User: What chemical problem does a binder face on this Lrp/AsnC family transcriptional regulator from a Chloroflexota bacterium?

Reply: The site spans helix and strand, mixing greasy side chains with charged ones and exposed backbone. A binder must cover the nonpolar surface while giving polar groups suitable partners. The structures and effects on binding described here are all computed, not measured.

User: Here is the target: MCWLEGVGRGRKVHMRAYVLVGTQGDARQVVQKIRALKGVKEADAVWGPSDVIALVEVDSWQELSDLVAGHMRAIAGVTSTDTRIVL

The starting minibinder is: SRAAREFYEALARRVPILREVPRVARMMRDLIESLPSDEDIRRVERQAVKVLDGGRSWREAKRELSNELQVYFDIVQTMVEYLEREARRRAQ

Structure prediction before any mutation:
């Protein structure tokens, strides 16, 4: 369920996103660390232009930013992220 | 806030179909209003406008933003790309 009406900072809105993660080195170790993060439902190393794809669920834009920018990007080996919100 | 309204209007001028897709319009306003400060709203706006006015790619413009703001910028890009596809669909 998505509740987007009238939101401000800190309002809860359930949302899903796919995060395309670039890595340096062995993506399998990065995948394990991503899977351990709260809010990550699935993450897999994949062939293609991105090294890892993660599915995340969060309850606010701020939680999404904290998860991706604050936690995913802090993992050793992560070089980039690209967040695609599910519409 | 004034900054959020102005950013939304800058997008709507450049991607007019935004005004015609209510669900995305609401999401865009809510996303912009959730940015941490008015200054951050202005930073994201400047980079989005550079892309929409044809001066930069999304990837190039994104590099100028902090890691935190890049997440918001990715979402703006996603919504804009969706709107551009919708505009093409309606033109067929």
């Amino acid at each position: 369920m998505c509740w987007l009406e009238g939101v401000g900072r800190g309002r809860k809105v359930h949302m899903r996103a796919y995060v395309l993660v670039g890595t340096q080195g062995d993506a399998r170790q990065v995948v394990q660390k991503i899977r351990a993060l709260k809010g990550v439902k699935e993450a897999d190393a994949v062939w293609g232009p991105s090294d890892v794809i993660a599915l995340v669920e969060v309850d606010s834009w701020q939680e999404l930013s904290d998860l991706v920018a604050g936690h995913m990007r802090a993992i050793a080996g992560v070089t980039s992220t690209d967040t695609r919100i599910v519409l | 806030s004034r900054a959020a309204r102005e950013f939304y209007e800058a997008l709507a001028r450049r991607v007019p179909i935004l005004r015609e897709v209510p669900r995305v319009a609401r999401m865009m306003r809510d996303l912009i209003e959730s940015l941490p400060s008015d200054e951050d709203i202005r930073r994201v706006e400047r980079q989005a406008v550079k892309v929409l006015d044809g001066g930069r790619s999304w990837r190039e413009a994104k590099r100028e933003l902090s890691n935190e703001l890049q997440v918001y910028f990715d979402i703006v890009q996603t919504m804009v790309e969706y709107l551009e596809r919708e505009a093409r669909r309606r033109a067929q």

Each variant is compared with the parent, the best design so far. What does changing the binder's methionine 79 to tyrosine do?

Reply: It is expected to hurt. Met79 only grazes the target's Trp61, whereas the ring lies against target Ile85 and Leu87. However, binder Met27 loses Leu87 and binder Glu68 loses its backbone hydrogen bond to target Ser65, which may outweigh the gain.

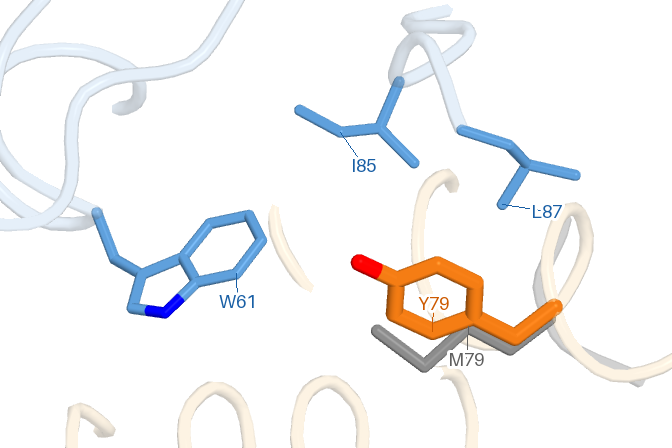
Methionine 79 to tyrosine near target Trp61, Ile85 and Leu87, with the old side chain gray, the new one orange and target residues blue. The close-ups each come from a single predicted structure, whose polar contacts are dashed; some don't hold up in repeat predictions, and the text doesn't count them.

User: And arginine 23 to valine?

Reply: This replacement is also expected to hurt. Arg23, on the binder's third helix, brushes target Leu87, while the shorter valine makes no lasting contact. So faint a contact hardly explains the result.

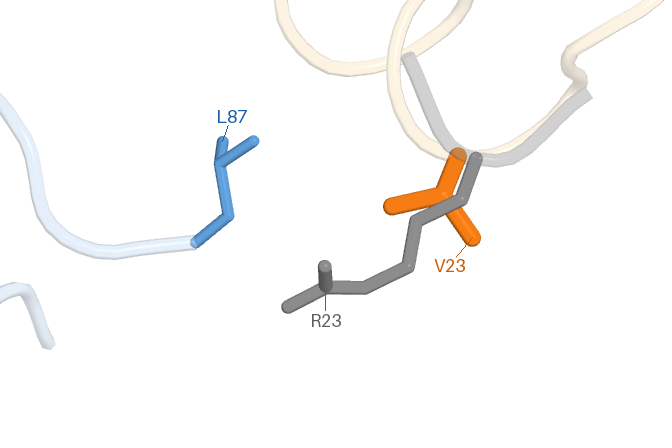
Arginine 23 to valine beside target Leu87.

User: What about asparagine 67 to phenylalanine?

Reply: That is expected to help, and the variant becomes the parent. Both side chains, on the binder's sixth helix, rest against target Arg73. An aromatic face probably suits arginine's long chain and flat, charged tip better than a small amide does.

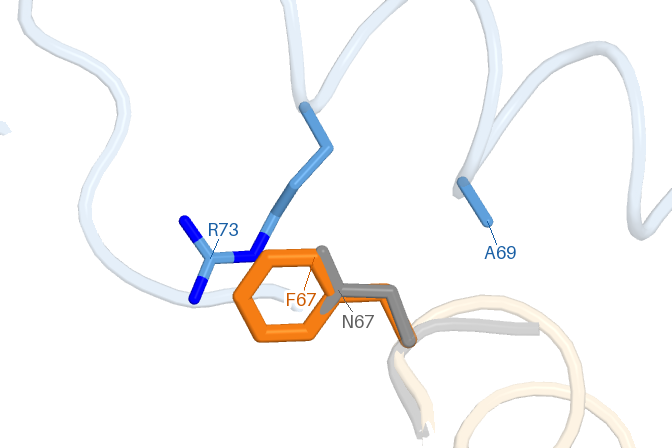
Asparagine 67 to phenylalanine near target Ala69 and Arg73.

User: Suppose tyrosine 8 to glutamine, leucine 35 to phenylalanine and lysine 62 to arginine come together.

Reply: The set is expected to hurt badly. Gln8 gives up the tyrosine's packing on target Trp3. Phe35 keeps a backbone hydrogen bond to target Arg9, and Arg62 still bonds to the backbone of target Thr81. Losing the ring may matter, but no replacement is isolated.

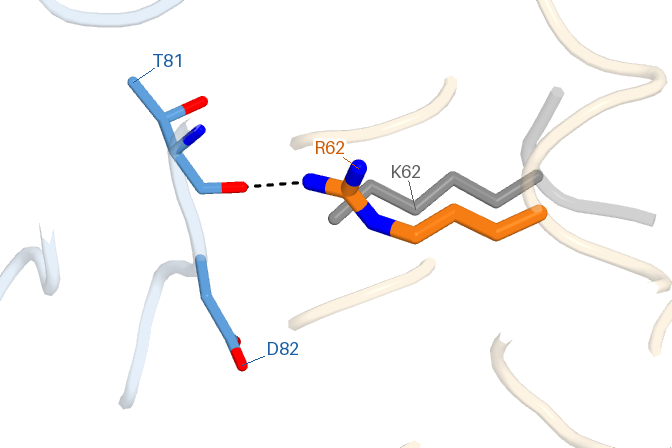
Lysine 62 to arginine near target Thr81 and Asp82.

User: How about tyrosine 8 to methionine, arginine 29 to valine and leucine 35 to tryptophan?

Reply: Together they are expected to hurt. The binder shifts, and Met8 lies against target Trp3 and Leu4, but Val29 loses the arginine's contact with Trp3. Trp35 lacks the bond to target Arg9, and binder Asp30 loses its salt bridge to target Arg11. With so much moving, the cause is unclear.

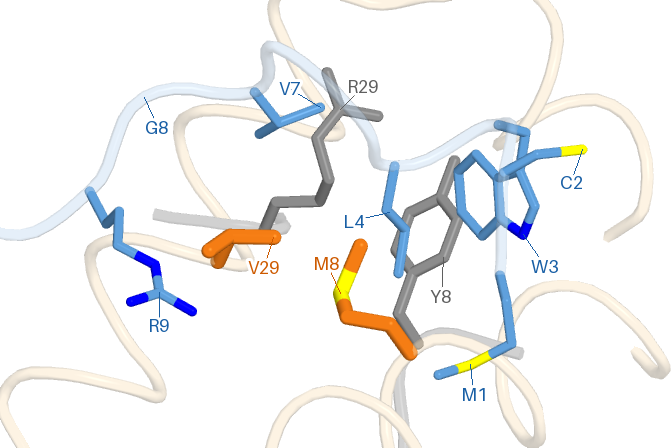
Arginine 29 to valine and tyrosine 8 to methionine near target Trp3, Leu4, Val7 and Gly8.

User: And tyrosine 8 to tryptophan, aspartate 30 to serine and glutamate 68 to lysine?

Reply: These are expected to help, and all pass into the new parent. Trp8 only skims target Trp3, while Ser30 trades the salt bridge with target Arg11 for a hydrogen bond to target Trp61. Lys68 keeps the backbone bond to target Ser65 and removes a negative charge near target Asp66. Relieving that repulsion is a plausible benefit, though the credit cannot be divided.

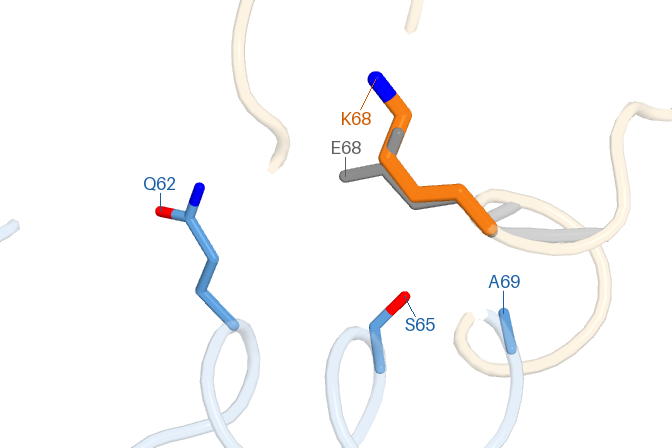
Glutamate 68 to lysine near target Gln62, Ser65 and Ala69.

User: What if that position then goes from lysine 68 to leucine?

Reply: Leucine is expected to hurt considerably. The backbone bond to target Ser65 survives, so the contacts offer no explanation. Since leucine also avoids repelling target Asp66, the lysine's positive charge or polarity may be valuable in itself.

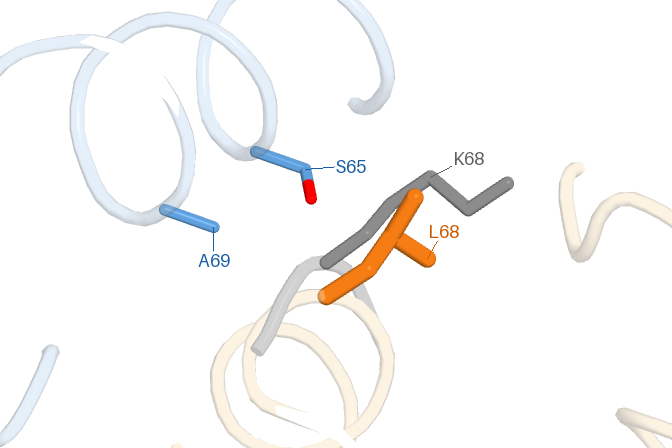
Lysine 68 to leucine near target Ser65 and Ala69.

User: What of glutamate 33 to leucine, isoleucine 75 to leucine and tyrosine 82 to arginine?

Reply: The combination is expected to hurt greatly, despite new contacts. Leu33 settles against target Trp3 and Val7, and Leu75 adds target Leu64 to Trp61 and Ile85. But binder Val71 loses target Thr83, and Arg82 puts a charge where a ring covered the target's nonpolar Leu87. Either could contribute.

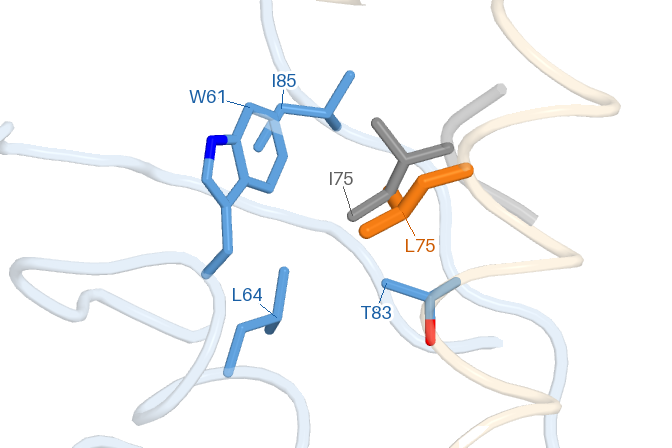
Isoleucine 75 to leucine among target Trp61, Leu64, Thr83 and Ile85.

User: And lysine 62 to histidine, tyrosine 72 to leucine and tyrosine 82 to methionine?

Reply: These are expected to hurt severely, and the binder cannot be placed reliably. In the parent, Lys62 bonds to the backbone of target Thr81, Tyr72 covers target Trp61 and Ser65, and Tyr82 covers target Leu87. Altering these widely spaced supports together may be too much.

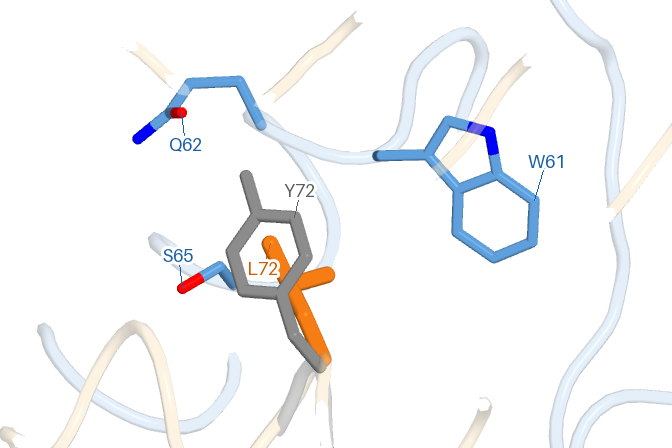
Tyrosine 72 to leucine near target Trp61, Gln62 and Ser65.

User: How do serine 30 to glutamate, aspartate 74 to leucine and methionine 79 to isoleucine fare?

Reply: They too are expected to hurt a great deal, leaving no trustworthy model of the complex. The parent's Ser30 and Met79 both contact target Trp61, and its Asp74 hydrogen-bonds to the backbone of target Thr83. A leucine side chain cannot make that bond, though it may not be the only problem.

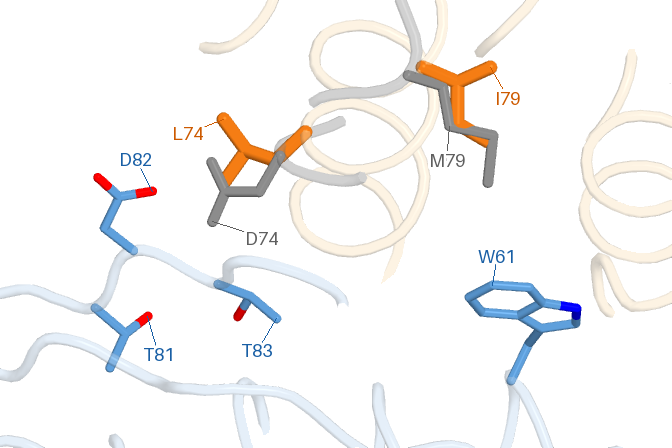
Aspartate 74 to leucine and methionine 79 to isoleucine near target Trp61, Thr81, Asp82 and Thr83.

User: What does serine 34 to leucine do alone?

Reply: It is expected to hurt markedly. Leucine touches target Trp61 as serine does, but binder Val71 leaves target Leu64 and Ser65 for Ala69, and binder Lys68 loses its bond to Ser65. The extra bulk probably pushes the sixth helix out of place.

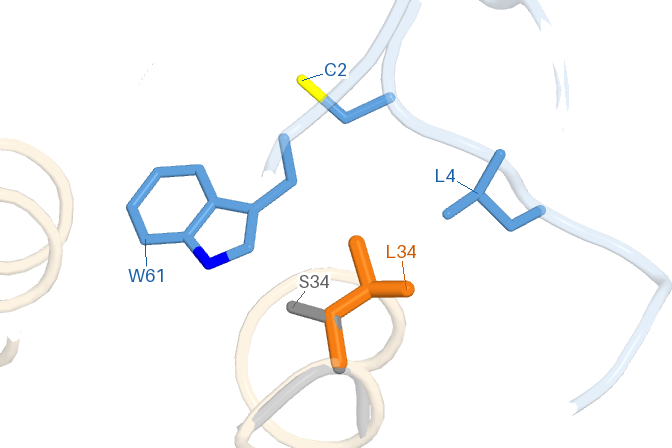
Serine 34 to leucine near target Cys2, Leu4 and Trp61, with the old binder overlaid on the new pose.

User: And aspartate 74 to serine?

Reply: This is expected to hurt substantially. Binder Asp74 sits near the like charge of target Asp82, yet packs against that residue and Thr83 and bonds to the Thr83 backbone. Serine scarcely reaches either, suggesting that the bond and packing are worth more than the repulsion costs.

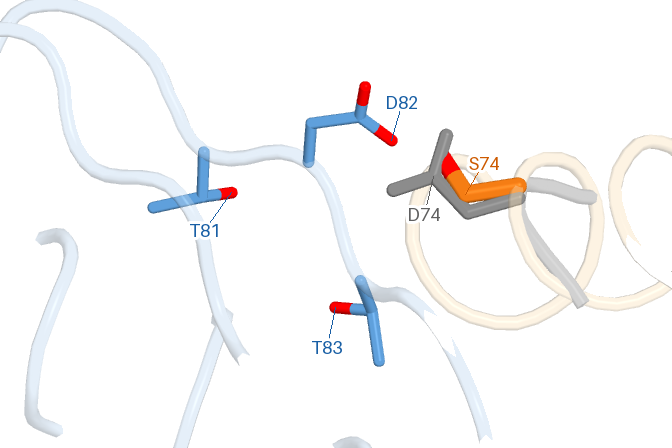
Aspartate 74 to serine near target Thr81, Asp82 and Thr83.

User: What about lysine 62 to isoleucine?

Reply: Isoleucine is expected to hurt heavily. Lysine's amino group donates a hydrogen bond to the backbone of target Thr81, whereas the short, nonpolar replacement holds no steady contact. Reach and a donor both seem important, though the arginine variant, with its other replacements, keeps the bond and still fares poorly.

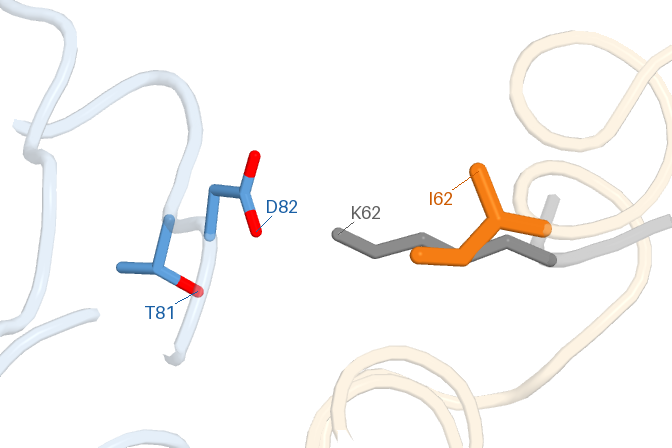
Lysine 62 to isoleucine near target Thr81 and Asp82.

User: Consider leucine 31 to glutamine, glutamate 33 to aspartate and phenylalanine 67 to asparagine.

Reply: They are expected to hurt sharply. Gln31 puts a polar amide against target Trp61, and Asp33 loses a faint contact with target Leu4. Binder Asn67 and Gln70 hydrogen-bond to target Arg73, but binder Lys62 now sits near that like charge, and Val71 loses target Thr83. The result fits the earlier preference for phenylalanine without isolating it.

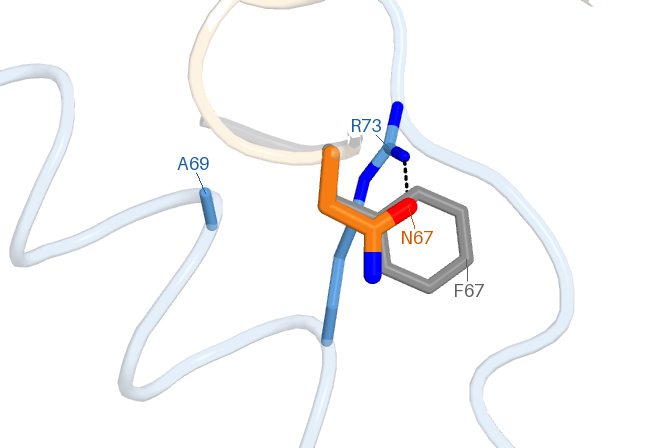
Phenylalanine 67 to asparagine near target Ala69 and Arg73.

User: What does methionine 79 to tyrosine do in the present parent?

Reply: Here it is expected to help, and it is carried forward. Methionine packs against target Trp61, while tyrosine spans Trp61, Ile85 and Leu87. Binder Met27 again leaves Leu87 but now finds Trp61. The earlier tyrosine variant gains neither Trp61 contact, so the intervening replacements may let the ring fit better.

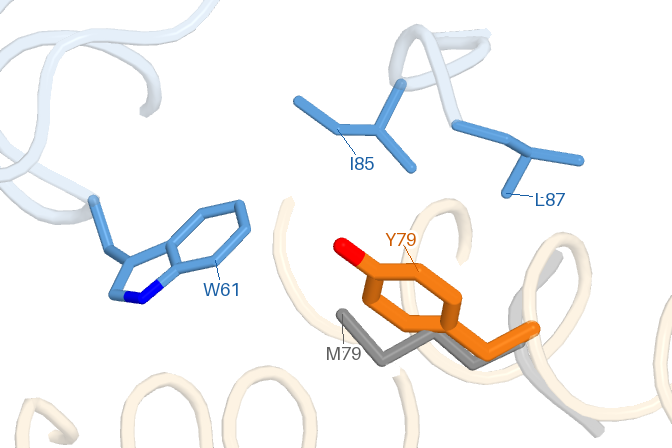
Methionine 79 to tyrosine beside target Trp61, Ile85 and Leu87.

User: And glutamate 33 to lysine?

Reply: Reversing this charge is expected to hurt a lot. Neither side chain holds a steady target contact, but binder Tyr79 loses target Trp61. The effect may be indirect, and the contacts do not reveal how it arises.

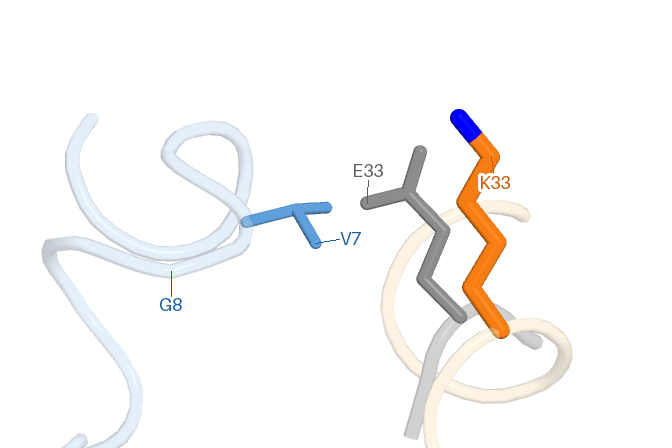
Glutamate 33 to lysine near target Val7 and Gly8.

User: Which design comes out best overall?

Reply: The one carrying Trp8, Ser30, Phe67, Lys68 and Tyr79. It is predicted to bind far better than the starting design, with a confidently modelled interface.

Its sequence is: SRAAREFWEALARRVPILREVPRVARMMRSLIESLPSDEDIRRVERQAVKVLDGGRSWREAKRELSFKLQVYFDIVQTYVEYLEREARRRAQ

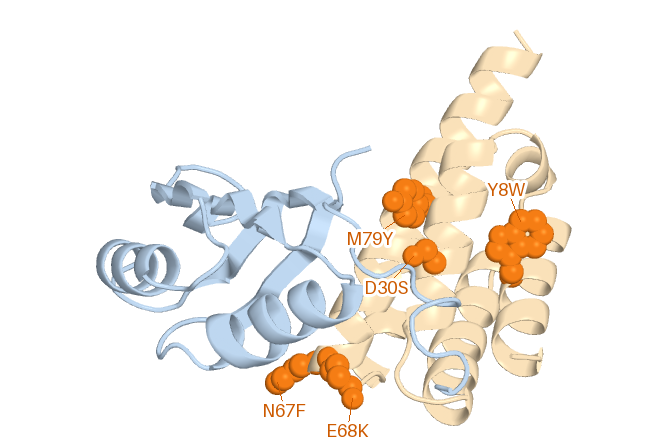
The final complex, with the target pale blue, the binder pale orange and side chains that differ from the start shown as orange spheres.

User: So what does this target want from a binder?

Reply: The predictions favor nonpolar and aromatic cover over the target's Trp61, Ile85 and Leu87, supplied by binder Met27, Leu31, Tyr72, Ile75, Thr78, Tyr79 and Tyr82, with Val71 against target Leu64 and Val68. Tyr79 pays off only in the setting where it also reaches Trp61. Beside that tryptophan, binder Ser30 offers a hydrogen bond, and position 34 does better with serine than with bulky leucine.

Around this core, they favor an aromatic ring at binder position 67 against target Arg73, lysine at 68 near target Asp66, and Lys62 and Asp74 bonding to the backbone of target Thr81 and Thr83. They disfavor shortening those backbone-binding side chains, making 62 or 68 greasy, and putting lysine in place of binder Glu33.